How can an antibody grip a surface that mixes greasy side chains, charged groups and exposed backbone? This site, on a PH domain-containing protein from Thiotrichales, spans both strands and a helix, so a binder has to cover nonpolar surface without depriving polar groups of hydrogen-bond partners. The structures and outcomes below are computed predictions, with no affinity measurements behind them.

Target sequence: MTFKFMSEVFYFHFNVHGQRFEVQMERESLLENWFLTVKNTDSKETLASFMGQKTLVPDRQTAETILRQYVKE

Starting antibody Fv: VH: QVQLVQSGAEVKKPGSSVKVSCKASGGFSDDFDISWVRQAPGQGLEWMGGIIPIFGLFNYAQKFQGRVTITADESTSTAYMELSSLRSEDTAVYYCARLIVVGNFEKAMDVWGQGTMVTVSS VL: QSVLTQPPSVSGAPGQRVTISCTGGNSNSGGGPTFHWYQQLPGAAPKLLIYGNNKRASGVPDRFSGSQSGTSASLAITGLQADDEADYYCQSRQRSVNEEFFGGGTQLTVL

HC and LC mark the binder's heavy and light chains, each numbered sequentially rather than by an antibody scheme. At the outset, CDR-H2 lies against target F50 to Q53 and the helix, CDR-H3 reaches target F21 and Y70 to K72, and the LC meets target E45 to S49. Each trial is compared with the reference, the best design so far.

## Trial 1: CDR-H3

What does HC N104→P do?

Prediction: The ranking is essentially unchanged, and the reference stays. Asparagine only grazes target Y70, V71 and K72, and proline grazes Y70. This position seems to have little to lose and to tolerate proline's backbone constraint.

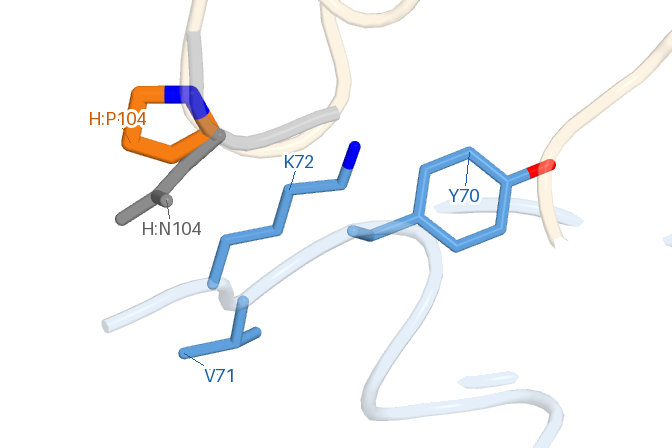
HC N104→P beside target Y70, V71 and K72, with the old side chain gray, the new one orange and target residues blue. In every panel, a dashed line is a polar contact in that particular model; a bond that most other predictions lack is treated as absent in the text.

## Trial 2: CDR-H1 and CDR-H2

How does HC D33→S + HC F58→W fare?

Prediction: The pair is predicted to strengthen binding and becomes the reference. Tryptophan keeps phenylalanine's backbone hydrogen bond to target M51 and its packing against M51 and G52, while extending to N33 and Q53. HC K107 loses a hydrogen bond to target Y70. Neither residue at HC 33 makes steady contact, so the broader ring is the likelier cause, though it is not tested alone.

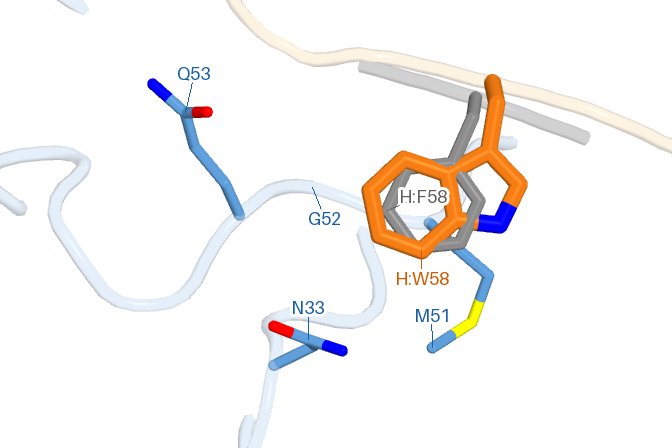
HC F58→W with target N33, M51, G52 and Q53.

## Trial 3: CDR-H2 and CDR-H3

What follows from HC L57→T + HC N104→E?

Prediction: The design ranks level with the reference and is set aside. Threonine keeps leucine's contact with target F50 but gives up L36 and I66. Glutamate still touches target V71 and adds a hydrogen bond to Q19. Loss and gain may cancel, or both may be minor.

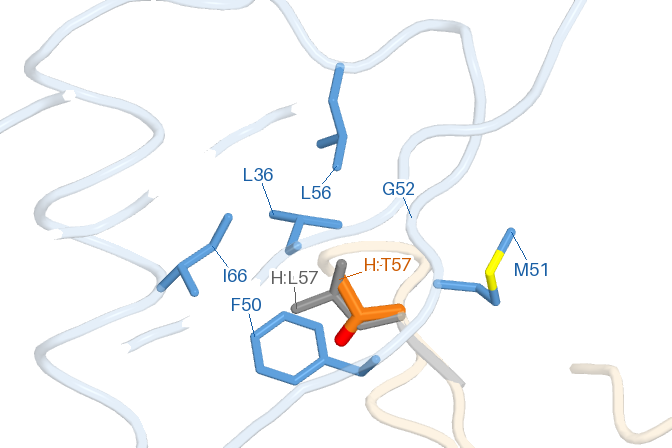
HC L57→T with target L36, F50 and I66.

## Trial 4: CDR-H2 and CDR-H3

How does the complex respond to HC W58→Y + HC V101→D + HC K107→M?

Prediction: The combination is predicted to destabilize it greatly and is dropped. The original residues lie against target N33 and M51 to Q53, K72, and Y70, respectively. The variant cannot be placed reliably on the target, so its contacts are unknown and no single edit can be blamed.

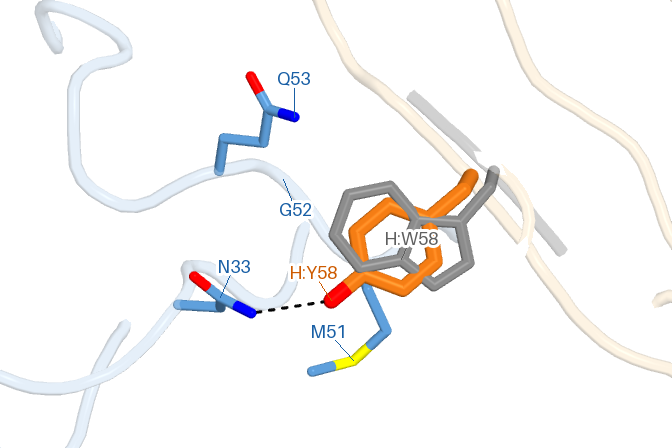
HC W58→Y with target N33, M51, G52 and Q53.

## Trial 5: CDR-H2 and CDR-H3

Where does HC I52→V + HC K107→R rank?

Prediction: It ranks lower, so the reference holds. Valine, a carbon shorter than isoleucine, hardly reaches target Q69, while arginine rests against Y70 as lysine does. LC S29 also loses packing with target E45, and LC N98 a hydrogen bond to S49. These losses may outweigh a new bond from HC N104 to the target K72 backbone.

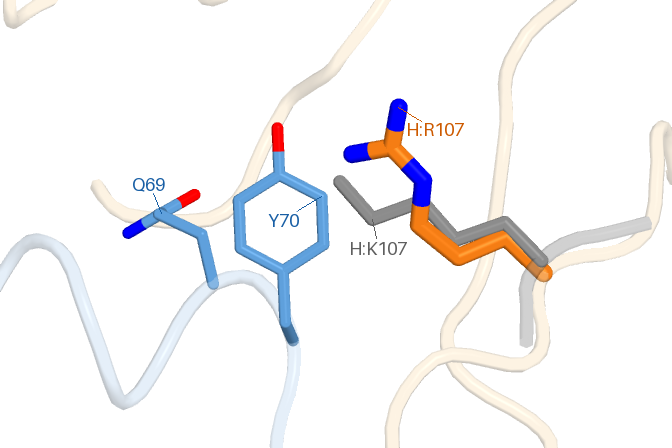
HC K107→R with target Q69 and Y70.

## Trial 6: CDR-L1

What is the effect of LC S29→K?

Prediction: Binding is predicted to stay about the same, and serine is retained. Lysine preserves the packing and backbone hydrogen bond with target E45 but loses serine's side-chain bond. No salt bridge appears, a reminder that neighboring opposite charges need not pair.

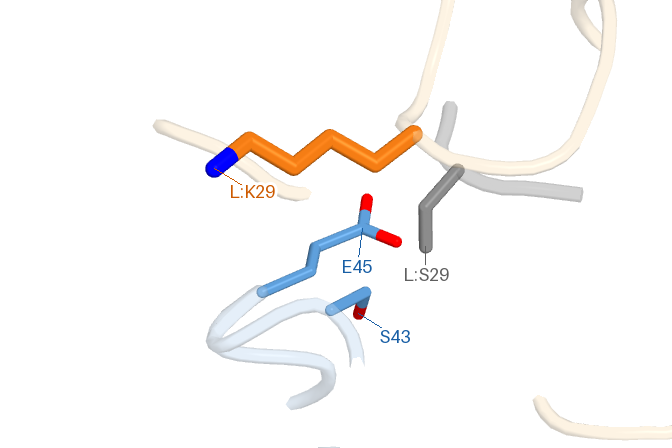
LC S29→K with target S43 and E45.

## Trial 7: CDR-H3

What happens with HC N104→M + HC F105→S + HC K107→S?

Prediction: These edits are predicted to weaken binding sharply and are discarded. HC F105 nestles among target F21, V38, L47, A48, Y70 and V71, whereas serine keeps only the backbone hydrogen bond to Y70. HC S107 also lets go of Y70, and HC M104 trades target V71 for Q19 and F21. Emptying the hydrophobic pocket is probably the main cost, although the edits are not separated.

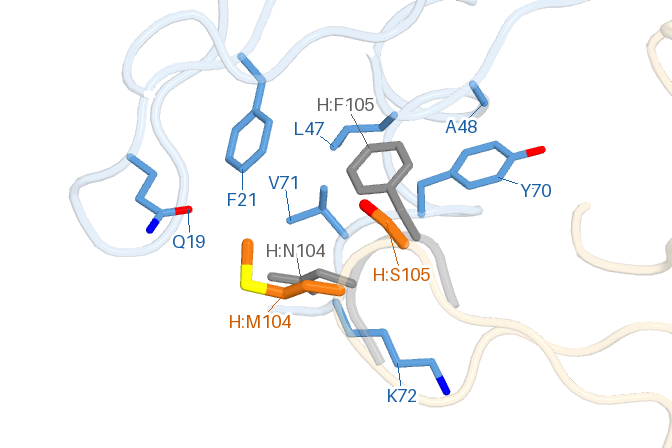
HC F105→S + HC N104→M with target Q19, F21, L47, Y70 and V71.

## Trial 8: CDR-H3 and CDR-L1

How does HC F105→I + LC N28→R compare?

Prediction: It ranks far lower and is not kept. Isoleucine retains the backbone bond to target Y70 but none of the ring's packing. LC R28 settles against target E45, which asparagine only brushes, while LC S29 and N98 lose contacts. Together with trial 7, this suggests that the pocket needs a ring's reach and shape as well as hydrophobicity.

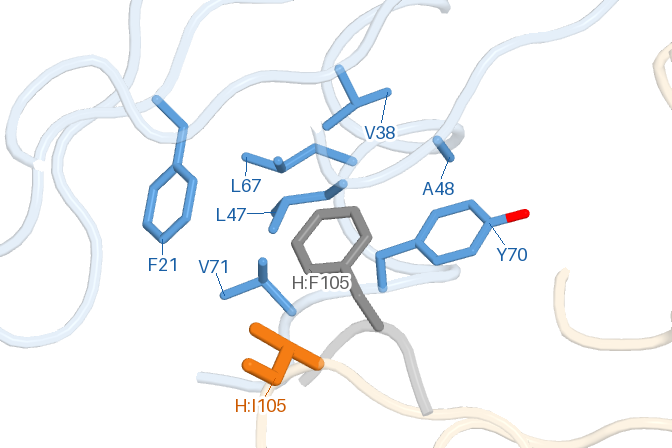
HC F105→I with target F21, V38, L47, A48, Y70 and V71.

## Trial 9: CDR-H3 and CDR-L3

What comes of HC G103→R + LC R93→H?

Prediction: The pair is predicted to destabilize the complex, and the reference remains. LC R93 hydrogen-bonds to the backbone of target L47, which the shorter histidine scarcely reaches. HC R103 only skims target Y70 and K72, adding little over glycine. The lost bond is a plausible cause, as is reduced loop flexibility.

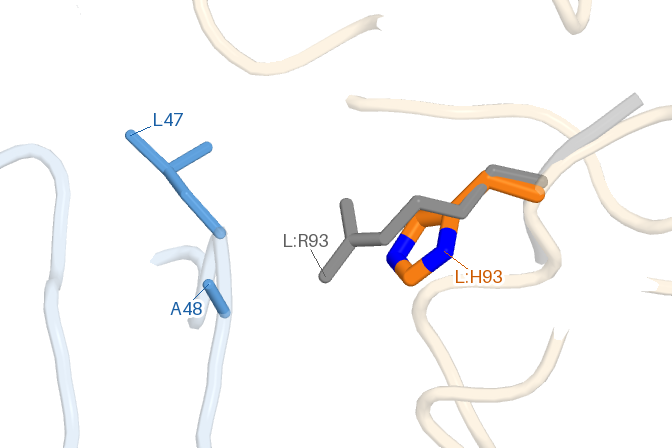
LC R93→H with target L47 and A48.

## Trial 10: CDR-H2

What does HC W58→M do?

Prediction: This single edit is predicted to weaken binding greatly, so tryptophan stays. Methionine keeps the backbone bond and packing with target M51 but abandons N33, G52 and Q53. Extra helix contacts from HC F55 do not compensate. A slender, flexible chain apparently cannot replace a broad ring over this stretch.

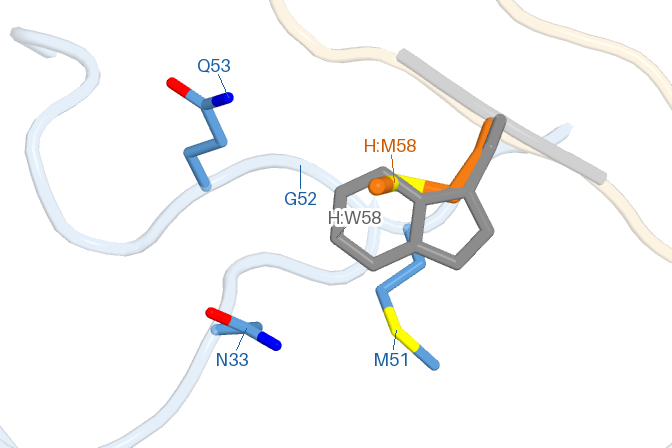
HC W58→M with target N33, M51, G52 and Q53.

## Trial 11: CDR-H2

How does HC F55→L fare?

Prediction: Leucine is predicted to stabilize the complex and enters the reference. Phenylalanine rests against target T65, whereas leucine engages T62, T65 and I66, suggesting that a branched chain fits this helix face better. HC V101 and K107 also gain contact with target Q69. The improvement comes despite HC G56 losing its backbone bond to target Q53, and HC F105 its contact with V38.

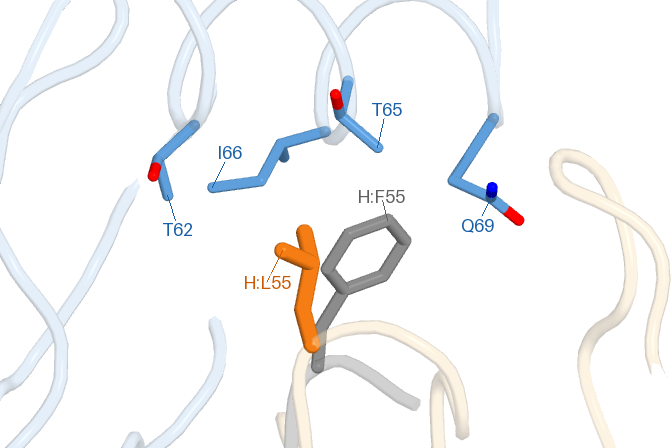
HC F55→L with target T62, T65, I66 and Q69.

## Trial 12: CDR-H2 and CDR-H3

Where does HC W58→L + HC V101→R rank?

Prediction: The design ranks lower and is dropped. Like methionine, HC L58 holds only target M51. HC R101 bonds to the target R68 backbone and lies along Y70 to K72, but gives up valine's Q69 packing and backbone bond to K72. Trial 10 makes the missing ring the main suspect, leaving arginine's own effect uncertain.

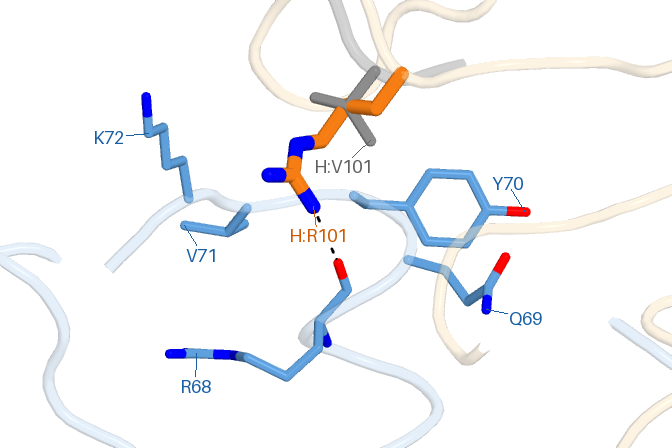
HC V101→R with target R68 through K72.

## Trial 13: CDR-H3 and CDR-L3

What follows from HC N104→P + LC V97→T?

Prediction: The ranking hardly moves, and neither edit is adopted. The original residues have no steady contacts here, and their replacements merely brush target Y70 and S49, respectively. Target Q69 exchanges HC V101 and K107 for HC L55, apparently with little net effect.

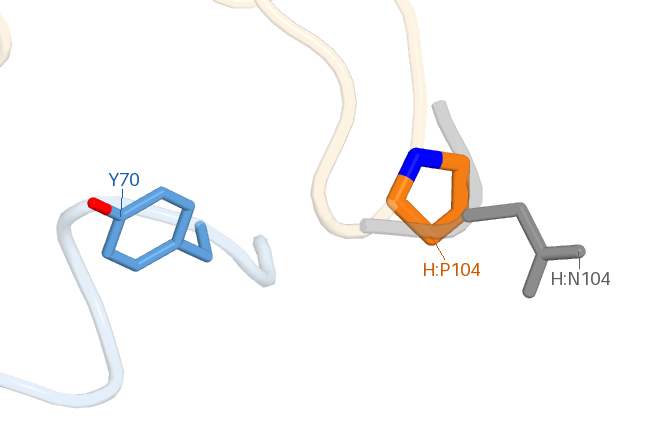
HC N104→P with target Y70.

## Trial 14: CDR-H2, CDR-H3 and CDR-L2

What happens with HC I54→V + HC V101→L + LC A57→P?

Prediction: The combination is predicted to strengthen binding, and all three edits carry forward. HC L101 covers target Y70, V71 and K72, gaining V71 but losing Q69 and the backbone bond to K72. HC V54 largely withdraws from target T65, and LC 57 makes no steady contact either way. Leucine may suit the helix end better, but the contacts do not clearly explain the gain.

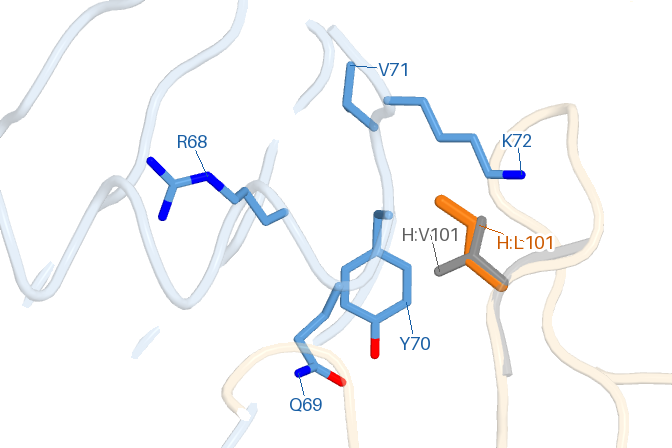
HC V101→L with target R68 through K72.

## Trial 15: CDR-H1, CDR-H2 and CDR-L1

How does HC D31→E + HC L55→F + LC S29→P compare?

Prediction: It is predicted to weaken binding and is not kept. HC F55 touches target T65 but loses T62 and I66, reversing trial 11. LC P29, lacking both a hydroxyl and a backbone NH, no longer hydrogen-bonds to target E45. HC 31 stays marginal to target Q69. The helix and E45 losses may both matter, despite backbone bonds gained elsewhere.

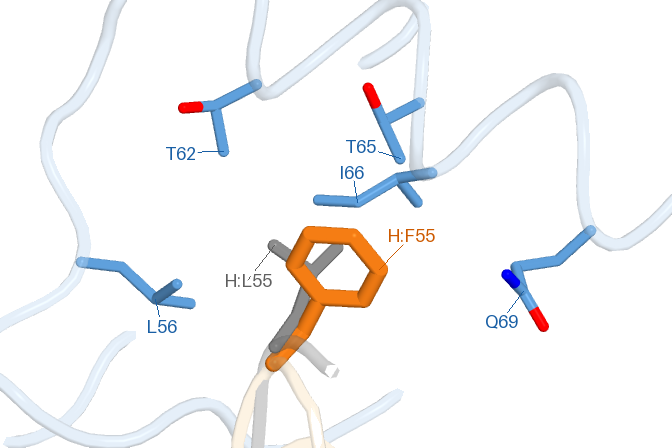
HC L55→F with target T62, T65, I66 and Q69.

## Trial 16: CDR-L3

What is the effect of LC Q94→E?

Prediction: The complex is predicted to be about equally stable, so glutamine stays. Neither residue makes steady target contact, which probably explains why the added charge matters little, although LC S29 loses packing with target E45.

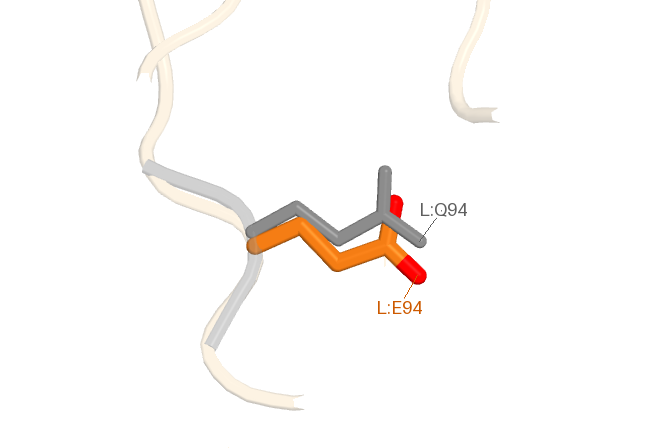
LC Q94→E, with no target residue close enough to be drawn.

## What the target wants

The best design comes from trial 14 and carries HC D33→S + HC I54→V + HC F55→L + HC F58→W + HC V101→L + LC A57→P. It ranks far higher than the start, and its interface is modelled with confidence.

Final antibody Fv: VH: QVQLVQSGAEVKKPGSSVKVSCKASGGFSDDFSISWVRQAPGQGLEWMGGIIPVLGLWNYAQKFQGRVTITADESTSTAYMELSSLRSEDTAVYYCARLILVGNFEKAMDVWGQGTMVTVSS VL: QSVLTQPPSVSGAPGQRVTISCTGGNSNSGGGPTFHWYQQLPGAAPKLLIYGNNKRPSGVPDRFSGSQSGTSASLAITGLQADDEADYYCQSRQRSVNEEFFGGGTQLTVL

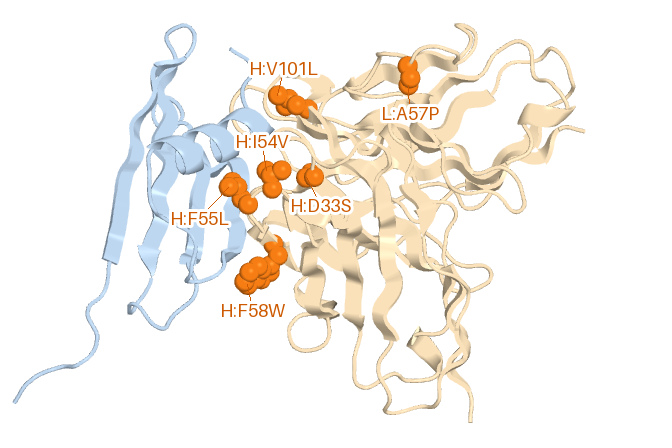
The final complex, with the target pale blue, the binder pale orange and side chains that differ from the start as orange spheres.

The predictions favor two aromatic anchors: tryptophan at HC 58 over target M51 to Q53, and phenylalanine at HC 105 against target F21, L47 and V71. Along the helix they prefer leucine at HC 55, facing target T62, T65 and I66. Leucine at HC 101 and isoleucine at HC 52 also look suitable, on less direct evidence.

The favored design keeps polar partners around this core. LC S29 and R95 engage target E45, LC R93 and N98 bond to the backbone of target L47 and S49, and HC K107 and D30 meet target Q69 and R68, respectively. HC 104 and LC 94 appear tolerant of change.

The predictions argue against nonaromatic replacements for either anchor, even when the backbone hydrogen bond survives, and against phenylalanine at HC 55. More tentatively, they discourage shortening LC R93 or placing proline at LC 29.